# Mutational analysis of a nanobody designed against ribosomal protein uL18

The target is the bacterial large ribosomal subunit protein uL18.

Target sequence: MITKVAKKERTRKRHQRMRNKVVGTKERPRLSVYKSNKHIYAQLIDDTDSKTLVFCSTLQPALKKEIKTTWTKDAAKKIGEIVAQDALKKGYKKVVFDRGGNKYHGKILAFADGARSAGLEF

Starting nanobody, numbered sequentially along the chain: EVKLVESGGGLVQPGGSLRLSCAASGFGFIFLLMGWYRQTPGKQRDLVADILPDGGTKYGDSVKGRFTISRDNTKNTVYLQMNSLKPEDTAVYYCAAKRDMYSYRFYWGQGTQVTVSS

Computed backbone of the complex, before any changes:
Amino acid sequence: MITKVAKKERTRKRHQRMRNKVVGTKERPRLSVYKSNKHIYAQLIDDTDSKTLVFCSTLQPALKKEIKTTWTKDAAKKIGEIVAQDALKKGYKKVVFDRGGNKYHGKILAFADGARSAGLEF
Amino acid sequence: EVKLVESGGGLVQPGGSLRLSCAASGFGFIFLLMGWYRQTPGKQRDLVADILPDGGTKYGDSVKGRFTISRDNTKNTVYLQMNSLKPEDTAVYYCAAKRDMYSYRFYWGQGTQVTVSS
Repeated sequence: MITKVAKKERTRKRHQRMRNKVVGTKERPRLSVYKSNKHIYAQLIDDTDSKTLVFCSTLQPALKKEIKTTWTKDAAKKIGEIVAQDALKKGYKKVVFDRGGNKYHGKILAFADGARSAGLEF
Repeated sequence: EVKLVESGGGLVQPGGSLRLSCAASGFGFIFLLMGWYRQTPGKQRDLVADILPDGGTKYGDSVKGRFTISRDNTKNTVYLQMNSLKPEDTAVYYCAAKRDMYSYRFYWGQGTQVTVSS
């Protein structure tokens, strides 16, 4: 049986095997998503300056009223919507999506759907 | 930008203990992959331990069972508890951070010297 720790180690190994990584720029930032068992972490990153342009996470106290259960697909979709809305307000529309070695389904798919529905292009 | 400040290094006898601290300032501590690296003169920095935003840890083989990394997100601080210290643990210890686990660029602290000697 794969434990919580073993799952994180497999994710790290997949990331390390990728030699040509997704790179965000100021013109097309990297939309990064990381999921844990209990939370979703999203950032929009300019890798050329190593700078976070926008972020959103289910850990933020301001979201506790809107997101009661933080580990669901619905929570992931909401985080995608919020991070995308904030990105658009700052003038970022075209991004490059970095799913970080995670498969494109479940929470990651819901996150991406939320971000696209709010207007991000990727 | 993230700034990292290490403390807690010093001189200790073999078998002793030290606790290193790394205070992070700047934006987004809860997103950072944090770690400790060490370097002896003429060598590259080696991973000692790292810790994911959600608490998952990884250790270098030579320190497993003796060192423990931890983080306190309310204090924006990462710790390295070093027990059963050996002369070969003598090095400059650097706190390190990545903006996310997929970034290639590290933020580095200034380093703190640990010397294990009789």

All structures and changes in binding described here are computational predictions, and none has been checked by measurement.

## 1. Y102P and Y107F

The first mutant alters two tyrosines in the binder's CDR3. Y102 rests against target H15, S32, D98 and G100 and hydrogen-bonds to the backbone of V33, while Y107 bonds to the backbone of target S50.

Predicted affinity is lower than for the starting design, and the mutant cannot be placed reliably on the target. Both hydroxyl groups are gone and proline may distort the loop, but the two mutations' effects cannot be separated.

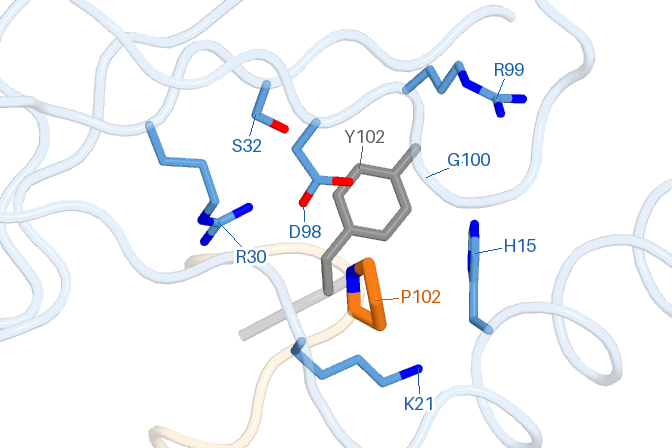
Y102P laid onto the earlier pose, with the old side chain in gray, the new one in orange and target residues, including H15, S32 and D98, in blue. Throughout, dashed lines are the polar contacts of just the one model drawn; some don't hold up in repeat predictions, and the text doesn't count them.

## 2. F31W

In CDR1, F31W enlarges a ring that lies against target Y41, Q43, F55 and S57.

The mutant scores below the starting design and has no dependable binding geometry. The indole may be too bulky for the space that phenylalanine occupies.

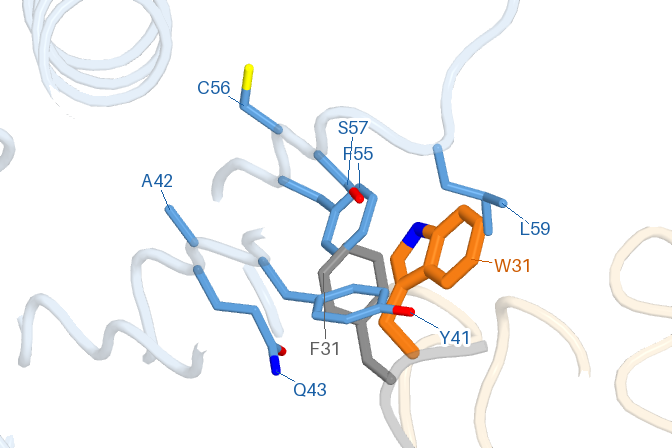
F31W beside target Y41, Q43, F55 and S57.

## 3. D100W

D100W replaces a CDR3 aspartate that forms a salt bridge with target R30, hydrogen-bonds to S32 and touches I45.

Predicted affinity falls below that of the starting design, and no convincing complex emerges. Tryptophan cannot pair with the arginine's charge and probably crowds the site.

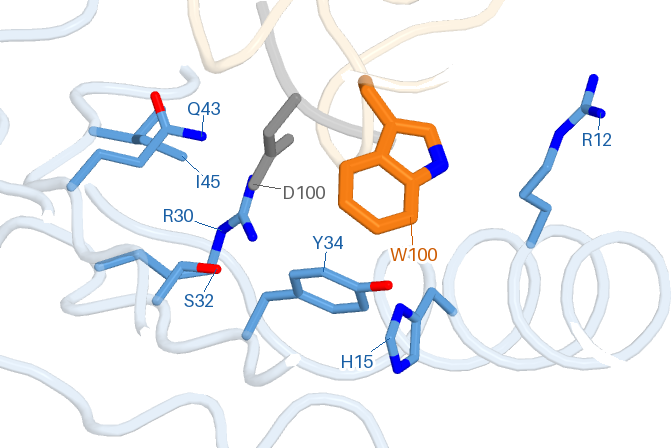
D100W with target R30, S32 and I45.

## 4. L52F

The CDR2 leucine changed by L52F sits against target K8 and R12.

This mutant also scores below the starting design. Its placement is uncertain, so contacts offer no explanation, although a rigid ring might fit less easily beside these long side chains.

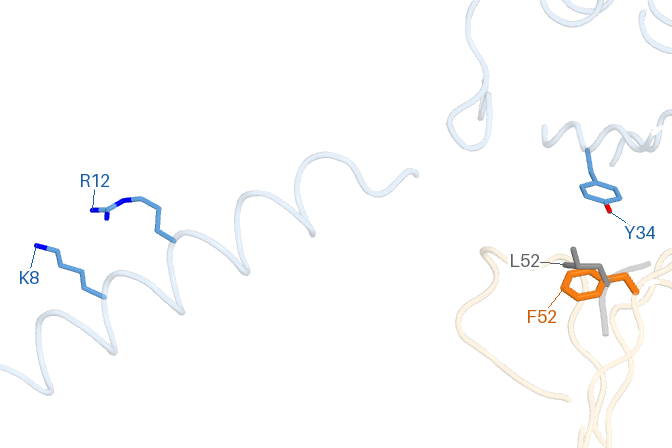
L52F near target K8, R12 and Y34.

## 5. F31S and Y104D

F31S removes the CDR1 ring from target Y41, Q43, F55 and S57. Y104D changes a CDR3 residue that only grazes target R19 and K21.

Predicted affinity is essentially unchanged, and the starting design is retained. Binder S31 hydrogen-bonds to target Q43 and still touches F55, while D104 brushes target R19. Binder I30 and Y107 gain contacts with target F55 and S50, respectively. The ring at position 31 thus appears dispensable, perhaps because the new interactions compensate for it.

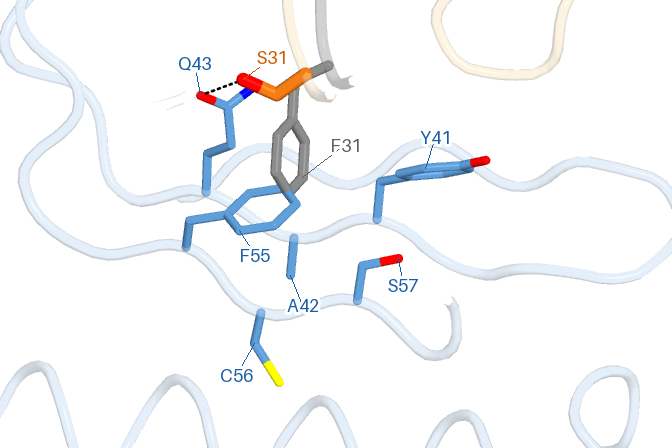
F31S with target Y41, Q43 and F55.

## 6. D100F

D100F puts a nonpolar ring in place of the CDR3 aspartate that engages target R30, S32 and I45.

The result is a lower predicted affinity than the starting design's, with no trustworthy model of the complex. As with tryptophan, lost charge pairing and added bulk are both plausible causes.

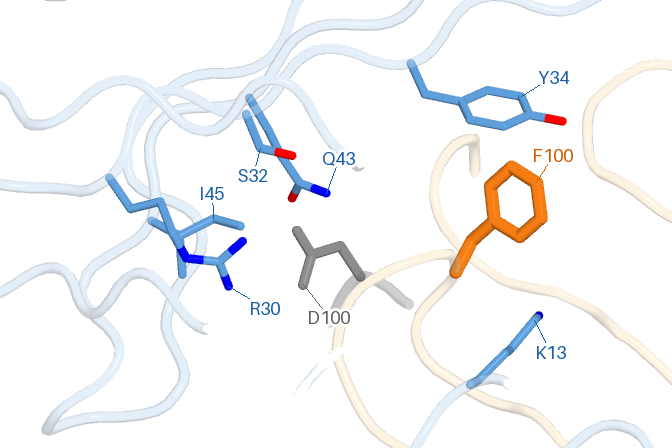
D100F beside target R30, S32 and I45.

## 7. F31P and F106R

F31P substitutes proline for the CDR1 ring lying on target Y41, Q43, F55 and S57. F106R changes a CDR3 residue with no persistent target contact.

The mutant scores far above the starting design and becomes the best design so far. Neither new residue touches the target consistently, but the nanobody shifts position. Binder F29 and I30 now meet target F55, and binder L32 meets Y34. Binder F27 loses its packing against target T52 and F55, and binder D50 its salt bridge to R12.

Proline may reshape CDR1 so that its neighbours sit better on the target's aromatic residues. Neither mutation is tested alone, however, so the gain belongs to the pair.

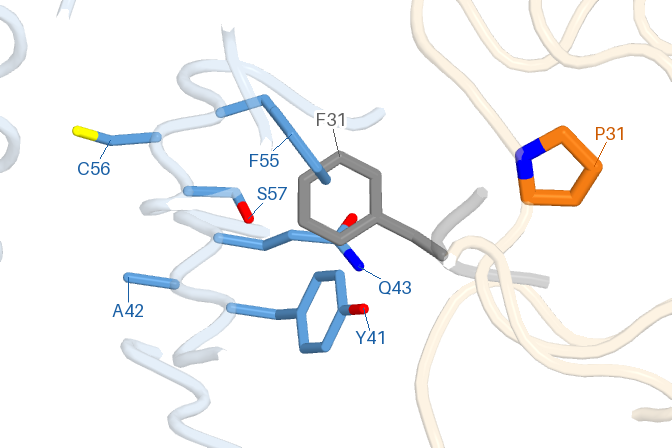
F31P with target Y41, Q43, F55 and S57.

## 8. Y102N

Y102N shortens a CDR3 side chain. In the shifted complex, the tyrosine contacts target V33, Y34, D98, R99 and G100, and hydrogen-bonds to the V33 backbone and the target's own N102.

Predicted affinity is higher, and Y102N is carried forward with F31P and F106R. The asparagine bonds to target S32 and the backbones of V33 and D98 while staying against D98 and G100. Elsewhere, binder D54 loses a hydrogen bond to target Y41. A compact amide, able to donate and accept hydrogen bonds, seems to suit these polar groups better than a large ring does.

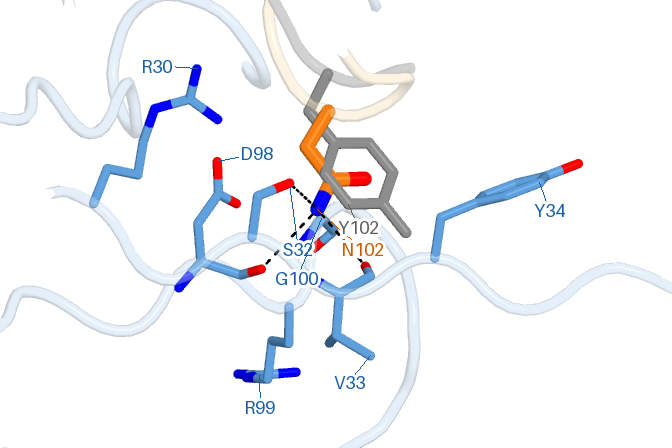
Y102N among target S32, V33, D98 and G100.

## 9. R99P

R99P replaces a CDR3 arginine that lies along target I45 and K51 and hydrogen-bonds to T52 and the S50 backbone. Its own backbone bonds to target Q43.

The mutant scores below the best design so far. Of those interactions, proline keeps only the bond to Q43. Binder F27 gains a backbone bond to target T52, and Y107 a contact with target S50, but these apparently cannot make up for arginine's reach and polar tip.

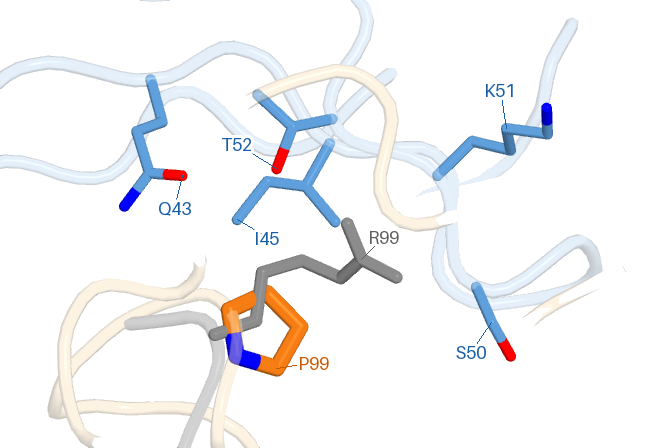
R99P near target Q43, I45, S50, K51 and T52.

## 10. F29M

F29M exchanges a CDR1 ring touching target T52 and F55 for a flexible hydrophobic chain.

It scores level with the best design so far and is not kept. Methionine reaches the same target residues, suggesting that this position does not require an aromatic group.

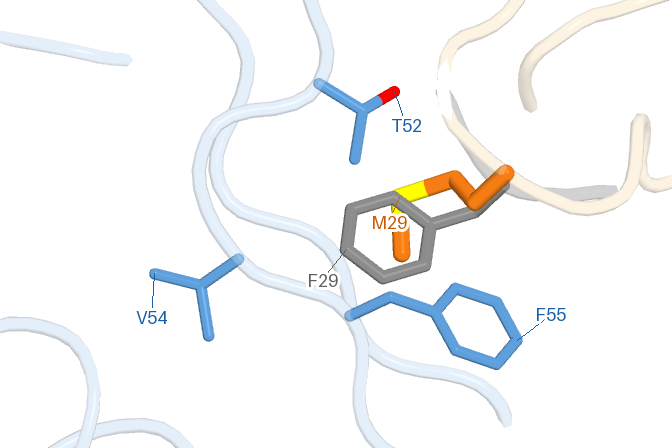
F29M beside target T52, V54 and F55.

## 11. F29L and D54Q

F29L alters the same CDR1 contact with target T52 and F55. In CDR2, D54Q replaces an aspartate that hydrogen-bonds to target S36 and touches H39.

Predicted affinity is far lower than for the best design so far, and the nanobody moves. Binder L29 contacts target T52, L53 and V54, and both L29 and F27 form backbone bonds with T52. Binder Q54 lies against target L59 and Q60 instead of S36 and H39. Binder L32 and P53 lose their contacts with target Y34 and Y41, respectively. Losing the S36 bond and this aromatic packing probably outweighs the gains, although either mutation could be responsible.

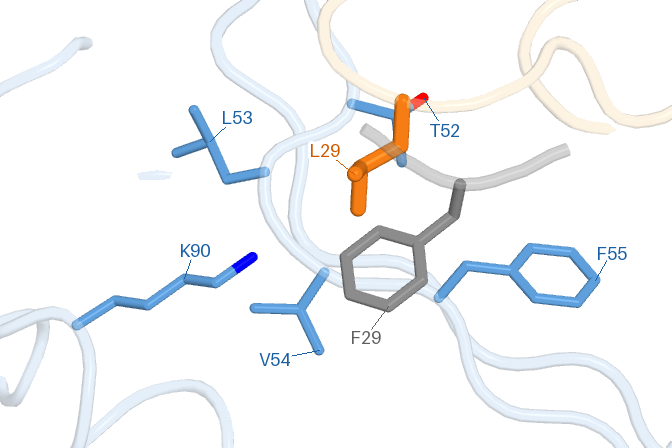
F29L with target T52, L53, V54 and F55.

## 12. F29S

F29S places a small polar residue where the CDR1 phenylalanine meets target T52 and F55.

This mutant scores above the best design so far and takes its place. Serine retains only the F55 contact, so the contacts do not explain the gain. A smaller side chain may let the loop settle more easily, which would fit the lack of benefit from the larger methionine.

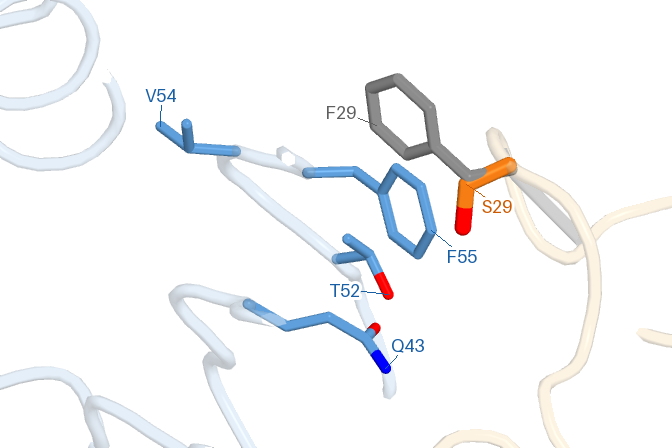
F29S near target Q43, T52 and F55.

## 13. F27S

F27S makes the same substitution at a nearby CDR1 residue, which only brushes target T52.

Here predicted affinity is lower than for the best design so far. S27 makes no lasting target contact, and although binder R99 gains packing against target T52, binder I30 loses F55. The phenylalanine may act indirectly, by supporting the shape of CDR1.

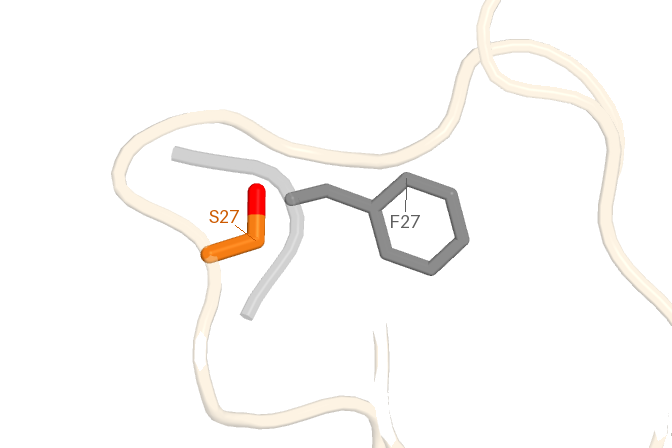
F27S, with no target residue close enough to be drawn.

## 14. P53K and D100N

P53K replaces the CDR2 proline resting on target Y41. D100N neutralises the CDR3 aspartate that pairs with target R30, bonds to S32 and touches I45, while lying near the like-charged D98.

The double mutant scores far below the best design so far and has no reliable bound arrangement. Any relief of repulsion from target D98 is presumably outweighed by loss of the salt bridge, the proline, or both.

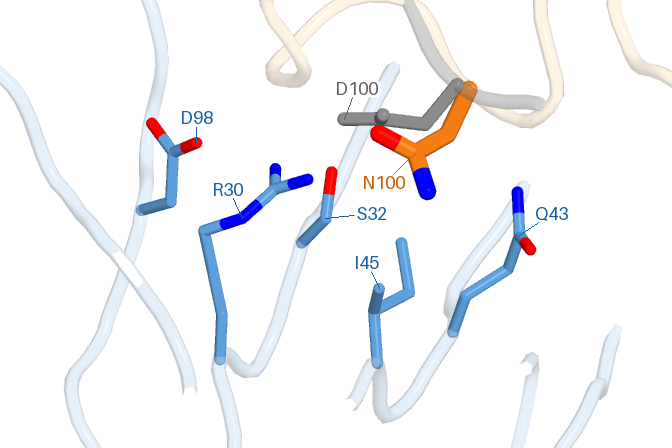
D100N laid onto the earlier pose, with target R30, S32, I45 and D98.

## 15. P53Q

P53Q changes only the CDR2 proline that sits against target Y41.

Compared with the best design so far, predicted affinity is far lower. Glutamine still touches target Y41, as binder D54 now does, but binder S29 and I30 both lose target F55. Proline's rigid, compact ring may therefore help position the nanobody so that CDR1 can also engage.

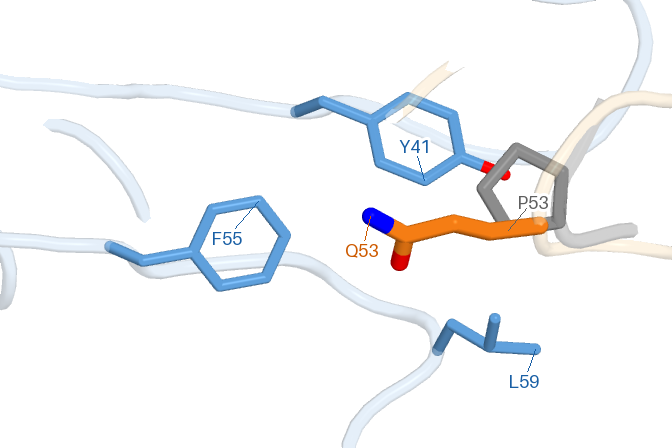
P53Q with target Y41, F55 and L59.

## 16. R99W and D100I

These mutations make adjacent CDR3 residues hydrophobic. Binder R99 engages target Q43, I45, S50, K51 and T52, and binder D100 engages R30, S32 and I45.

The mutant scores far below the best design so far, and its position on the target is unresolved. Loss of the salt bridge and side-chain hydrogen bonds is a likely cause, in keeping with the single mutants at both positions.

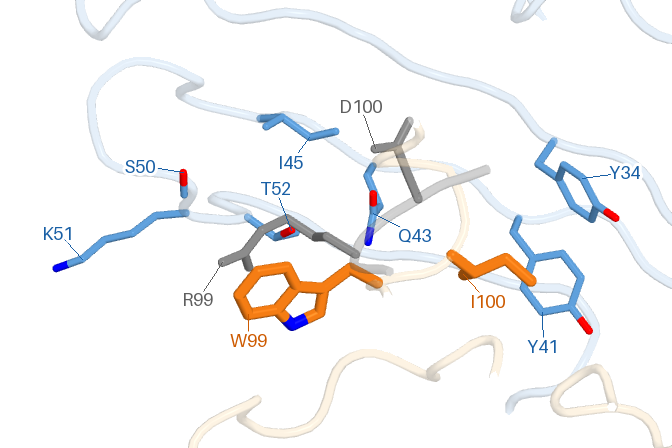
R99W and D100I near target Q43, I45, S50 and T52.

## What the predictions favour against uL18

The best design overall carries F29S, F31P, Y102N and F106R. Its interface is confidently modelled, and its predicted affinity is far higher than the starting design's.

Final sequence: EVKLVESGGGLVQPGGSLRLSCAASGFGSIPLLMGWYRQTPGKQRDLVADILPDGGTKYGDSVKGRFTISRDNTKNTVYLQMNSLKPEDTAVYYCAAKRDMNSYRRYWGQGTQVTVSS

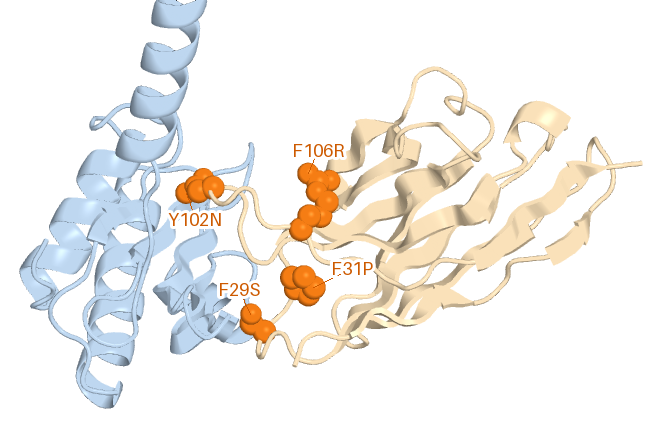
The whole final complex, with the target in pale blue, the binder in pale orange and the side chains that differ from the start as orange spheres.

In CDR3, the predictions favour polar side chains matched to the target's strands and adjoining loop: a long arginine at 99 reaching target S50 and T52, an aspartate at 100 pairing with target R30, and a small amide at 102 bonding to target S32 and the nearby backbone.

The target's aromatic residues are best covered by modest, nonaromatic side chains. Binder S29, I30 and L32 meet F55, binder L32 and P53 meet Y41, and binder L32, L52 and M101 meet Y34. Beside this patch, binder D54 adds a hydrogen bond to target S36. Proline at 31 and arginine at 106 are favoured as a pair, despite making no steady contact.

The predictions argue against hydrophobic replacements at binder positions 99 and 100, against replacing P53 or trimming F27 to serine, and, at least in the starting pose, against added bulk at 31 or 52.